The target was a YCII-related domain-containing protein from Actinomycetes, possibly a single domain of it: MTTYAVLLPGDEAVWEAATREEREQTYARHAEFARLLAERGHRMTGGAELTHSRTAKVVRSTGDGDLTITDGPYAETVEQLSGFYLVDSDDLDDLVRICGIIAGSDGGVEVRAVVDGSTPDGAEPAGGTDIVDEAAVTS

The starting binder was a 117-residue nanobody: QLQLVESGGGLVQAGGSLRLSCTASGSTFMMGWFRQGPGKEREFVAVIFVDSGNPYYVDSVKGRFTISRDNAKNTLYLQMNSLKSEDTAVYYCAATVGSSPIPQLYWGKGTRVTVSS

Computed backbone of the complex, before any changes:
């Protein structure tokens, strides 16, 4: 299995202007996405909602020893990352098709493989603990 | 931080009923129940949207389980009827606050339900 990052860039203003019914429909699509992933043999292992991009801190080096720290998103674009899932899958084409369920009017879905560790011959990386396992299993 | 406190788990005979409760410490947009049976992954059971009251259920519990909410008490319920041994699990309350398009869940600590034959 390969781990994929399922990234949700989108126009935050569309969400902020959405009606209650539009927000409910969006969340229902995410529930169906999670259900269908499990039914078709994919495994959602993590994910997070991000705060609005206006709350981001951006740190840049301007030279040796100097930093610039600014508020707001890294790039000032219409679409900003709102959250992500981590999904283990053996079938990228099927995963990508299922992601169509959560692609919406506010933005699309970007799917990228997570680069595995340095273990040879496909052995599992040593010592890995999923950062989000505690959130998924405990409160 | 949103806190979720479950109660109502216990031991019950097959065919019996049990009612789970979950109290949230703050405002929520969607609340629900998930469960994790022995040797299984956590699975969706039911959710309810707080404002509309619209519920959604996994097929295996439709007609047997009812999700509801008392808005005055900020409390979520799951009425479980016609219980089967397959319903044995730790039941987790979950909620989202609706701050972004991706529904990130806050979780309770869970309450154990055991259905005996």
């Amino acid at each position: 299995m390969t781990t994929y990052a399922v990234l949700l860039p989108g126009d935050e203003a569309v969400w902020e202007a959405a009606t209650r019914e539009e927000r409910e429909q969006t969340y229902a699509r995410h529930a169906e996405f999670a259900r269908l992933l499990a039914e078709r043999g994919h495994r959602m292992t993590g994910g997070a909602e991000l705060t609005h991009s206006r709350t981001a801190k951006v740190v840049r080096s301007t030279g040796d020893g100097d930093l610039t720290i600014t508020d707001g998103p890294y790039a000032e674009t219409v679409e900003q990352l709102s959250g992500f899932y981590l999904v283990d899958s053996d079938d990228l084409d099927d995963l990508v098709r299922i992601c169509g369920i959560i692609a919406g009017s506010d933005g699309g879905v970007e799917v990228r493989a997570v680069v595995d560790g340095s273990t040879p011959d496909g052995a599992e990386p040593a010592g890995g603990t999923d950062i989000v396992d505690e959130a998924a299993v405990t409160s | 931080q949103l806190q979720l406190v479950e109660s109502g788990g216990g031991l019950v005979q097959a065919g019996g009923s049990l009612r789970l409760s979950c109290t949230a410490s703050g405002s929520t947009f969607m609340m629900g129940w998930f469960r994790q049976g022995p040797g299984k992954e956590r699975e969706f059971v039911a959710v309810i949207f707080v404002d509309s009251g619209n519920p959604y259920y996994v097929d295996s519990v439709k007609g047997r389980f009812t999700i509801s909410r008392d808005n005055a008490k900020n409390t979520l319920y799951l009425q479980m009827n016609s219980l089967k041994s397959e319903d044995t699990a730790v039941y987790y309350c979950a909620a989202t606050v609706g701050s972004s398009p991706i529904p990130q869940l806050y979780w309770g600590k869970g309450t154990r339900v055991t259905v005996s034959s």

The nanobody lay against a helical stretch of the target that included R20, E24, Y27 and H30, and its long third loop reached strand residues around target E49 and Y85. Numbering runs sequentially along each chain rather than by an antibody scheme, and all substitutions were in the binder. Every structure was predicted, and every effect came from comparing computed interfaces, with nothing measured.

## Design 1: I102→V

Binder I102 rested against target H30, E49, G83, F84 and Y85. The I102→V variant's affinity was estimated to be close to that of the starting design, which was retained. Valine touched target L8, S82, G83 and Y85, so the shorter side chain seems to have traded some packing for other packing of similar worth.

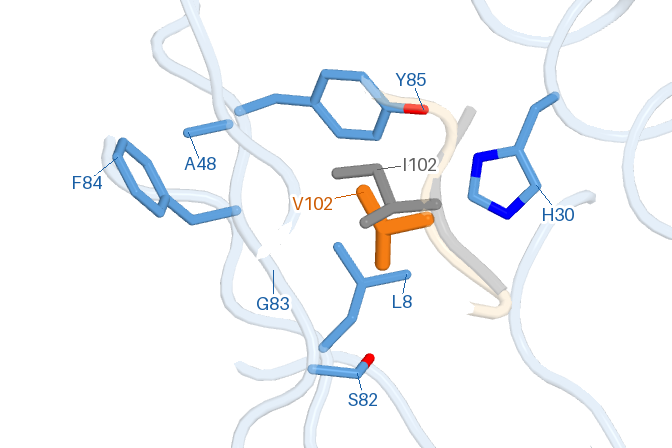
I102→V, with the old side chain gray, the new one orange and target residues, including L8, H30 and Y85, blue. Throughout, dashed lines are the polar contacts of just the one model drawn; the description keeps to bonds found in a majority of the models.

## Design 2: P101→R

Binder P101 lay against target W15 and S82, with a backbone hydrogen bond to H30. The predicted change for P101→R was an increase in binding, making this the best design so far. The pose shifted, and arginine formed a salt bridge with target D106 and hydrogen bonds to the target backbone at P9, I102, G107 and G108. Its length and positive charge probably let it use polar partners unavailable to proline.

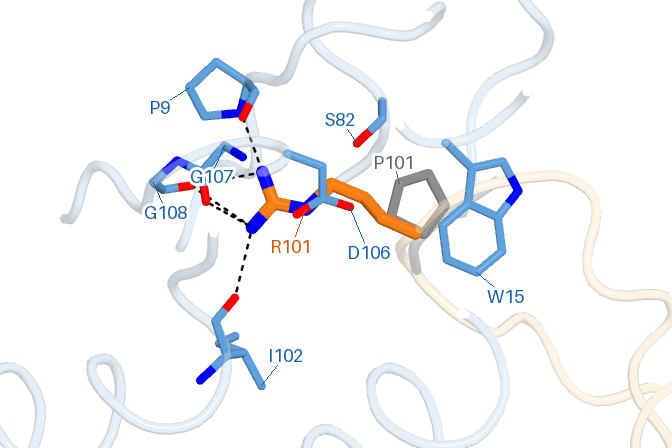
P101→R with target residues including W15, D106 and G107.

## Design 3: G98→L/P103→R

Binder G98 made a backbone hydrogen bond to target W15, while binder P103 touched target Y27 and H30. Binding after G98→L/P103→R was predicted to be weaker, and the pair was dropped. The variant could not be placed reliably on the target, so its contacts offered no explanation, and neither substitution could be singled out.

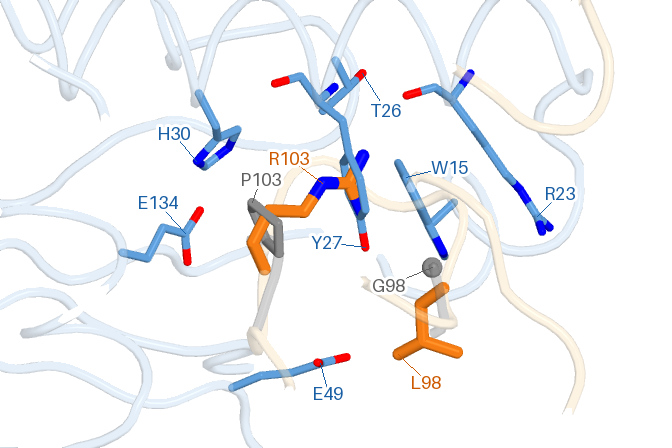
G98→L/P103→R laid onto the earlier pose, with target W15, Y27, H30 and E49.

## Design 4: I102→V/P103→G

Binder I102 contacted target L8, H30, E49 and G83 through Y85, and binder P103 met target Y27 and H30. The affinity of I102→V/P103→G was estimated to be far higher than that of the best design so far, and both substitutions were carried forward.

The nanobody took a different pose, with V102 against target G47, A48, E49 and Y85, and G103 making no lasting contact. Exchanging rigid proline for flexible glycine may have let the loop settle differently. Valine alone had been tried only before R101 was present, however, so the credit belonged to the pair.

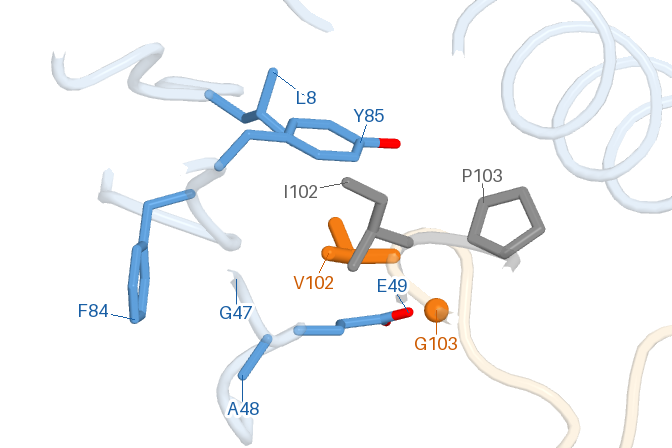
I102→V/P103→G, with the old binder laid onto the new pose beside target G47, A48, E49 and Y85.

## Design 5: F49→K

Binder F49 leaned on target E24 and Y27. For F49→K, the computed result was a large decrease in binding, so phenylalanine stayed. Lysine found no stable partner, the pose shifted, and binder F29 and M30 lost touch with target Y27. Despite the nearby acidic E24, this spot appeared to favor aromatic packing over a complementary charge.

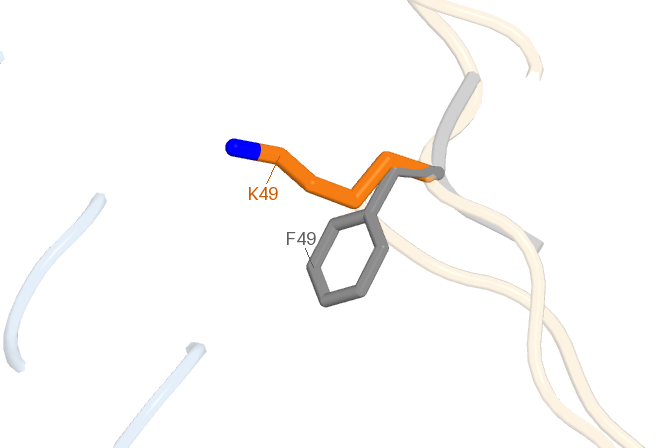
F49→K, with the old binder laid onto the new pose and no target residue near enough to draw.

## Design 6: R101→I

Binder R101 now lay among target W15, T26, Y27 and H30 and formed salt bridges with E49 and D106. Modelled binding after R101→I was much weaker, and arginine was kept. Isoleucine preserved most of the packing but neither salt bridge, suggesting that hydrophobic bulk was not enough beside these acidic residues.

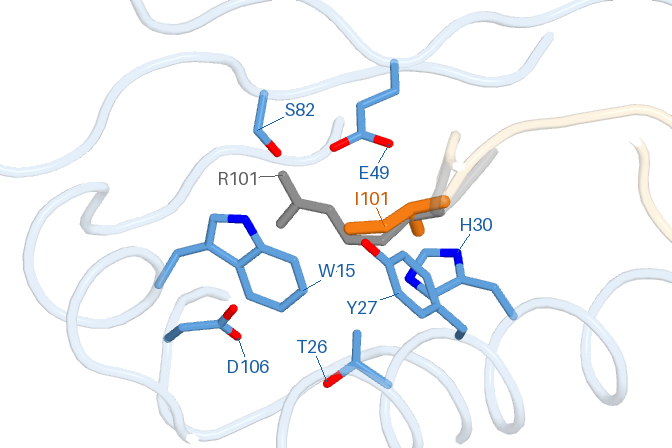
R101→I with target W15, Y27, H30, E49 and D106.

## Design 7: D51→E

Binder D51 had no consistent target contact in this pose. The D51→E variant's estimated affinity was close to that of the best design so far, which remained unchanged. Glutamate also found no partner, so lengthening the side chain at the same charge probably mattered little to the interface.

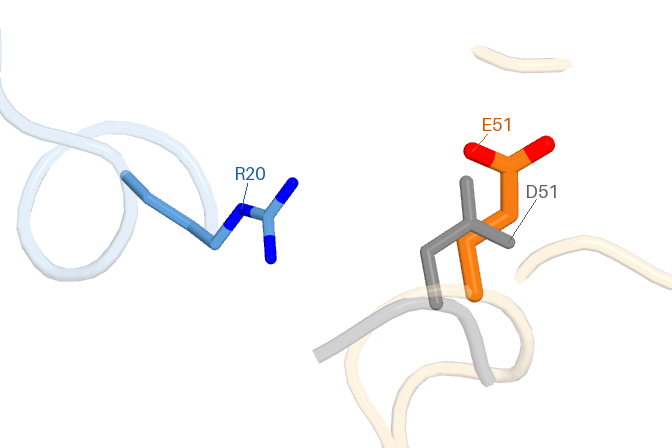
D51→E with target R20.

## Design 8: V102→F

Binder V102 sat on target G47, A48, E49 and Y85. The prediction for V102→F was a decrease in binding, and valine stayed. Phenylalanine lost G47 but added target L8, H30, S82, G83 and F84, while binder S100 gained a hydrogen bond to target E49. These added contacts did not explain the loss, though the ring may have been awkward to accommodate.

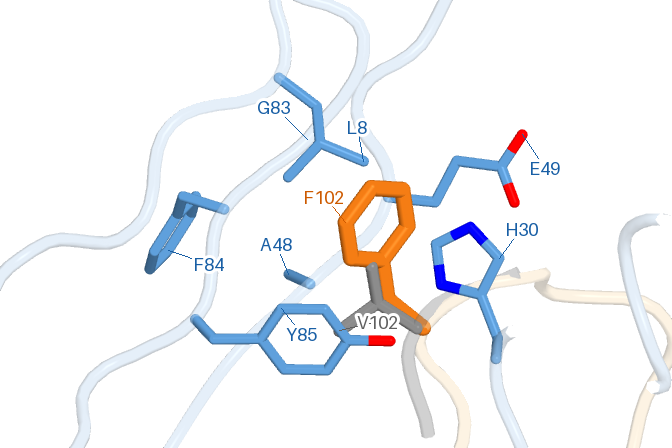
V102→F with target L8, H30, E49, F84 and Y85.

## Design 9: V97→T/V102→F

Binder V97 made no regular contact with the target, while V102 lay on the target strands at G47 through E49 and Y85. Binding after V97→T/V102→F was predicted to be much weaker, and neither was kept. Threonine stayed out of contact, phenylalanine packed much as before, and binder M30 lost target Y27 and A28. Since the drop exceeded that for V102→F alone, threonine apparently added a cost here, perhaps by altering the loop's shape.

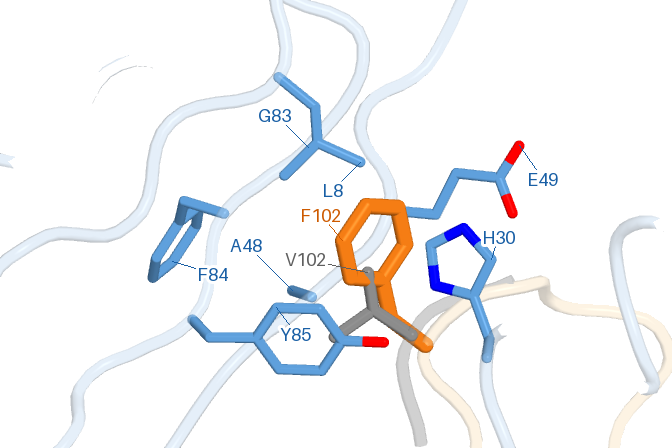
The V102→F substitution of this pair, with target L8, H30, E49 and Y85.

## Design 10: S99→K

Binder S99 only grazed target Y27 and E49. The computed effect of S99→K was an increase in binding, and this became the best design so far. Lysine merely brushed target Y27. Elsewhere, binder E41 gained contact with target E39, and binder Y56 lost target E21. The contacts gave no clear reason for the gain, although extra positive charge may have suited this acid-rich surface.

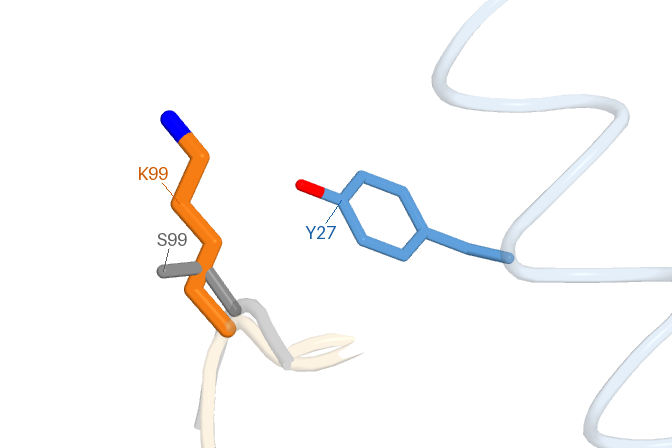
S99→K with target Y27.

## Design 11: V102→F

With K99 in place, binder V102 still touched target G47, A48, E49 and Y85. The V102→F variant's affinity was estimated to be lower than that of the best design so far, and it was set aside. The ring again reached target L8, H30 and S82 through F84, while binder L105 lost target R35. Touching more residues evidently did not amount to a better fit.

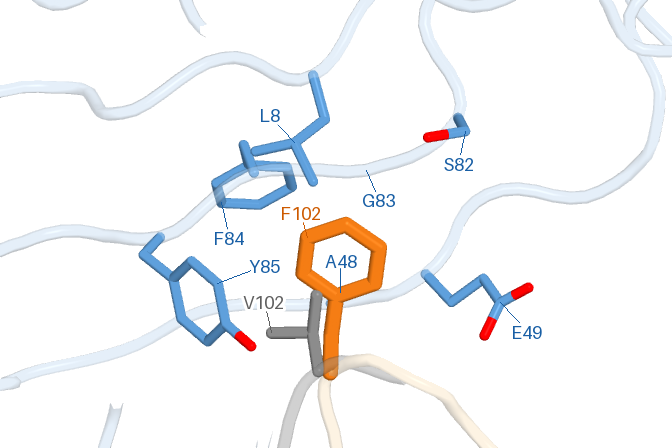
V102→F with target L8, A48, E49, S82 and Y85.

## Design 12: Y56→F/R101→K

Binder Y56 hydrogen-bonded to target E24, and binder R101 held its salt bridges with target E49 and D106. Y56→F/R101→K brought a large decrease in predicted binding and was discarded. Phenylalanine touched target E21, E24 and Q25 but had no hydroxyl for the hydrogen bond. Lysine kept arginine's packing and hydrogen-bonded to target S82, but lost the salt bridges. Either change could have contributed.

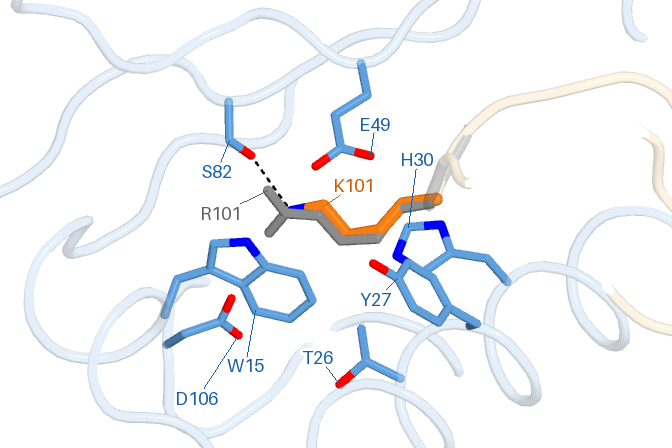
The R101→K substitution of this pair, with target W15, E49, S82 and D106.

## Design 13: R101→K

Besides its salt bridges, binder R101 had backbone hydrogen bonds with target H30, E49 and Y85. Binding after R101→K alone was predicted to be weaker, so arginine remained. Lysine again reached target S82 but lost the salt bridges and the bonds to H30 and Y85. Charge alone seemed insufficient, probably because arginine's flat guanidinium group can engage several partners at once. The larger drop in the previous design suggested that the Y56 hydroxyl also helped, at least alongside K101.

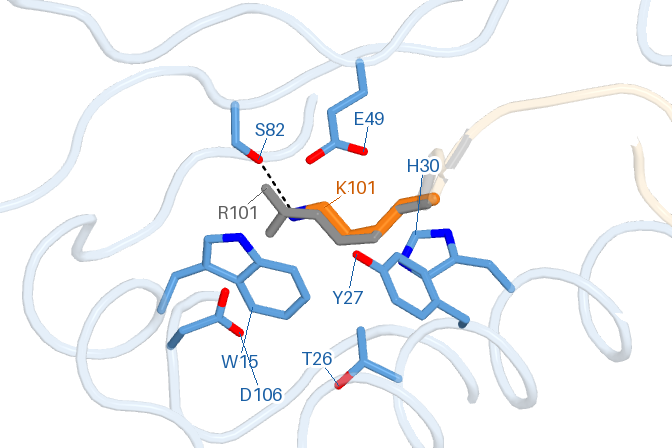
R101→K with target H30, E49, S82 and D106.

## Design 14: S52→K

Binder S52 touched target R20 and hydrogen-bonded to E24. The S52→K variant's affinity was estimated to be far below that of the best design so far, and serine was retained. Lysine only skimmed R20, and both it and binder N54 were left without a bond to target E24. A small hydroxyl probably fitted here where a long, positive side chain beside an arginine did not.

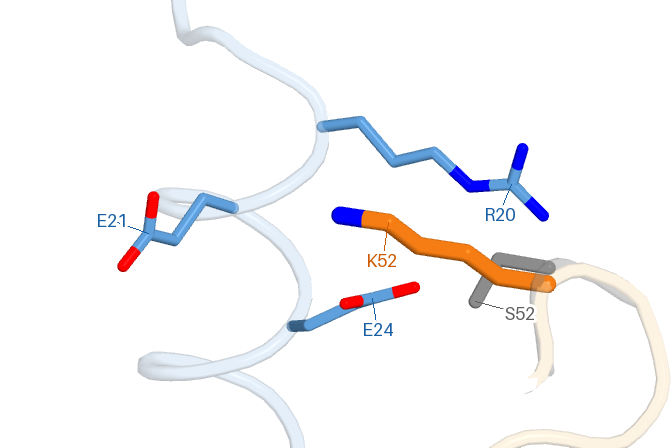
S52→K with target R20, E21 and E24.

## Design 15: R101→P

R101→P restored the starting residue at the binder position linking target W15, the helix around Y27, and the acidic E49 and D106. The computed outcome was a large decrease in binding, and the reversal was not kept. Proline touched only target Y27 and H30. New binder contacts with target A31, R35 and E39 apparently could not replace arginine's polar network.

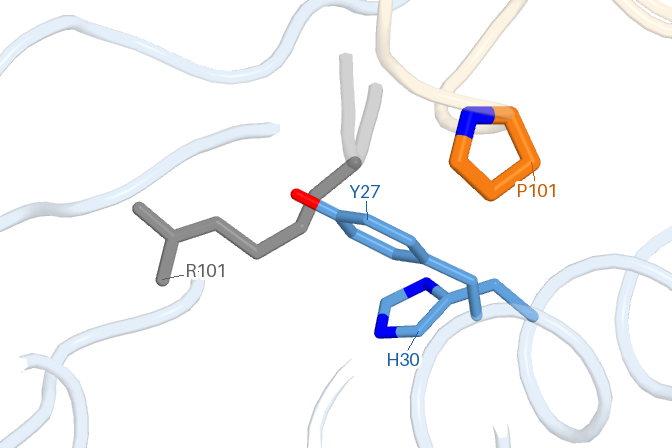
R101→P, with the old binder laid onto the new pose beside target Y27 and H30.

## Design 16: R101→H

Binder R101 reached target W15, T26 and D106 as well as Y27, H30 and E49. Modelled binding after R101→H was much weaker, and arginine stayed. Histidine kept the latter group and hydrogen-bonded to E49, but formed no salt bridge, while binder L105 lost target A31 and A34. Being shorter and mostly uncharged, histidine probably could not span the acidic residues.

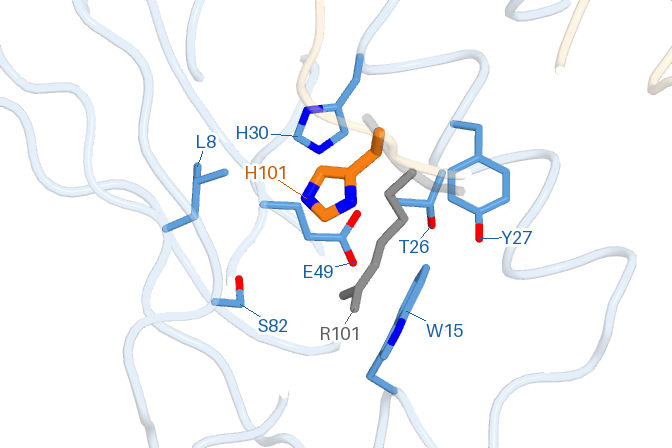
R101→H with target W15, Y27, H30 and E49.

## Design 17: F49→M

Binder F49 still rested on target E24 and Y27. The F49→M variant's affinity was estimated to be far lower than that of the best design so far, and it was dropped. Methionine kept E24 but lost Y27. As with lysine, a flexible chain seemed unable to replace the ring against the target's tyrosine, even when that chain was hydrophobic.

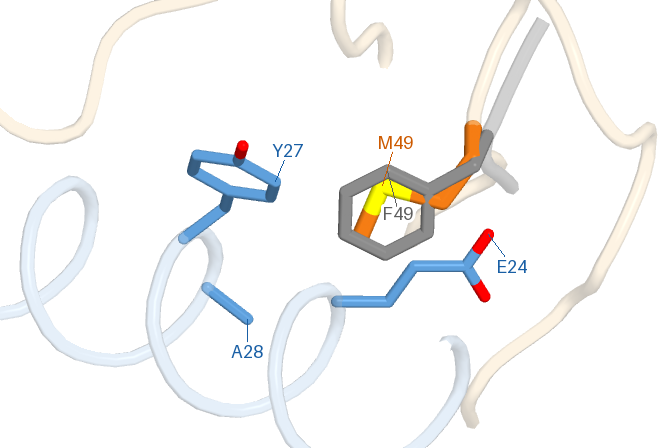
F49→M with target E24, Y27 and A28.

## The final design and what the target favored

The overall best was design 10, carrying S99→K/P101→R/I102→V/P103→G: QLQLVESGGGLVQAGGSLRLSCTASGSTFMMGWFRQGPGKEREFVAVIFVDSGNPYYVDSVKGRFTISRDNAKNTLYLQMNSLKSEDTAVYYCAATVGKSRVGQLYWGKGTRVTVSS

It was predicted to bind far more strongly than the starting nanobody, and its interface was modelled with confidence.

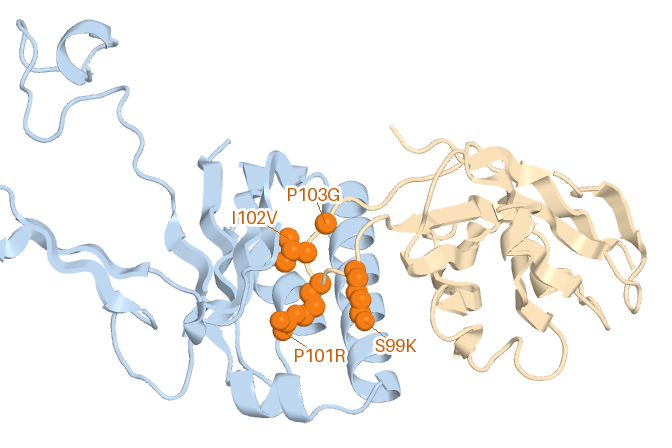
The final complex, with the target pale blue, the binder pale orange and the side chains that differ from the start as orange spheres.

The predictions favored arginine at binder position 101, packed among target W15, Y27 and H30 and paired with E49 and D106. Next to it they favored a compact valine at 102 on the target strands, together with glycine at 103. Lysine at 99 helped for reasons the contacts left unclear.

Along the helix, they favored an aromatic ring at binder 49 against target Y27, a small hydrogen-bonding side chain at 52 facing target E24, and probably the hydroxyl of binder Y56. Binder N54 also bonded to E24, binder F29 and M30 lay on Y27, and binder F34, R42, L105 and W107 gathered around target R35, but none of these was varied.

The changes to avoid, by these predictions, were replacing R101 (even with lysine), enlarging 102 to phenylalanine, removing the ring at 49 and putting lysine at 52. The pair G98→L/P103→R was also disfavored, as was V97→T alongside F102. Overall, the predictions favored side chains whose shape and polar groups matched particular target partners over those that simply touched more of the surface.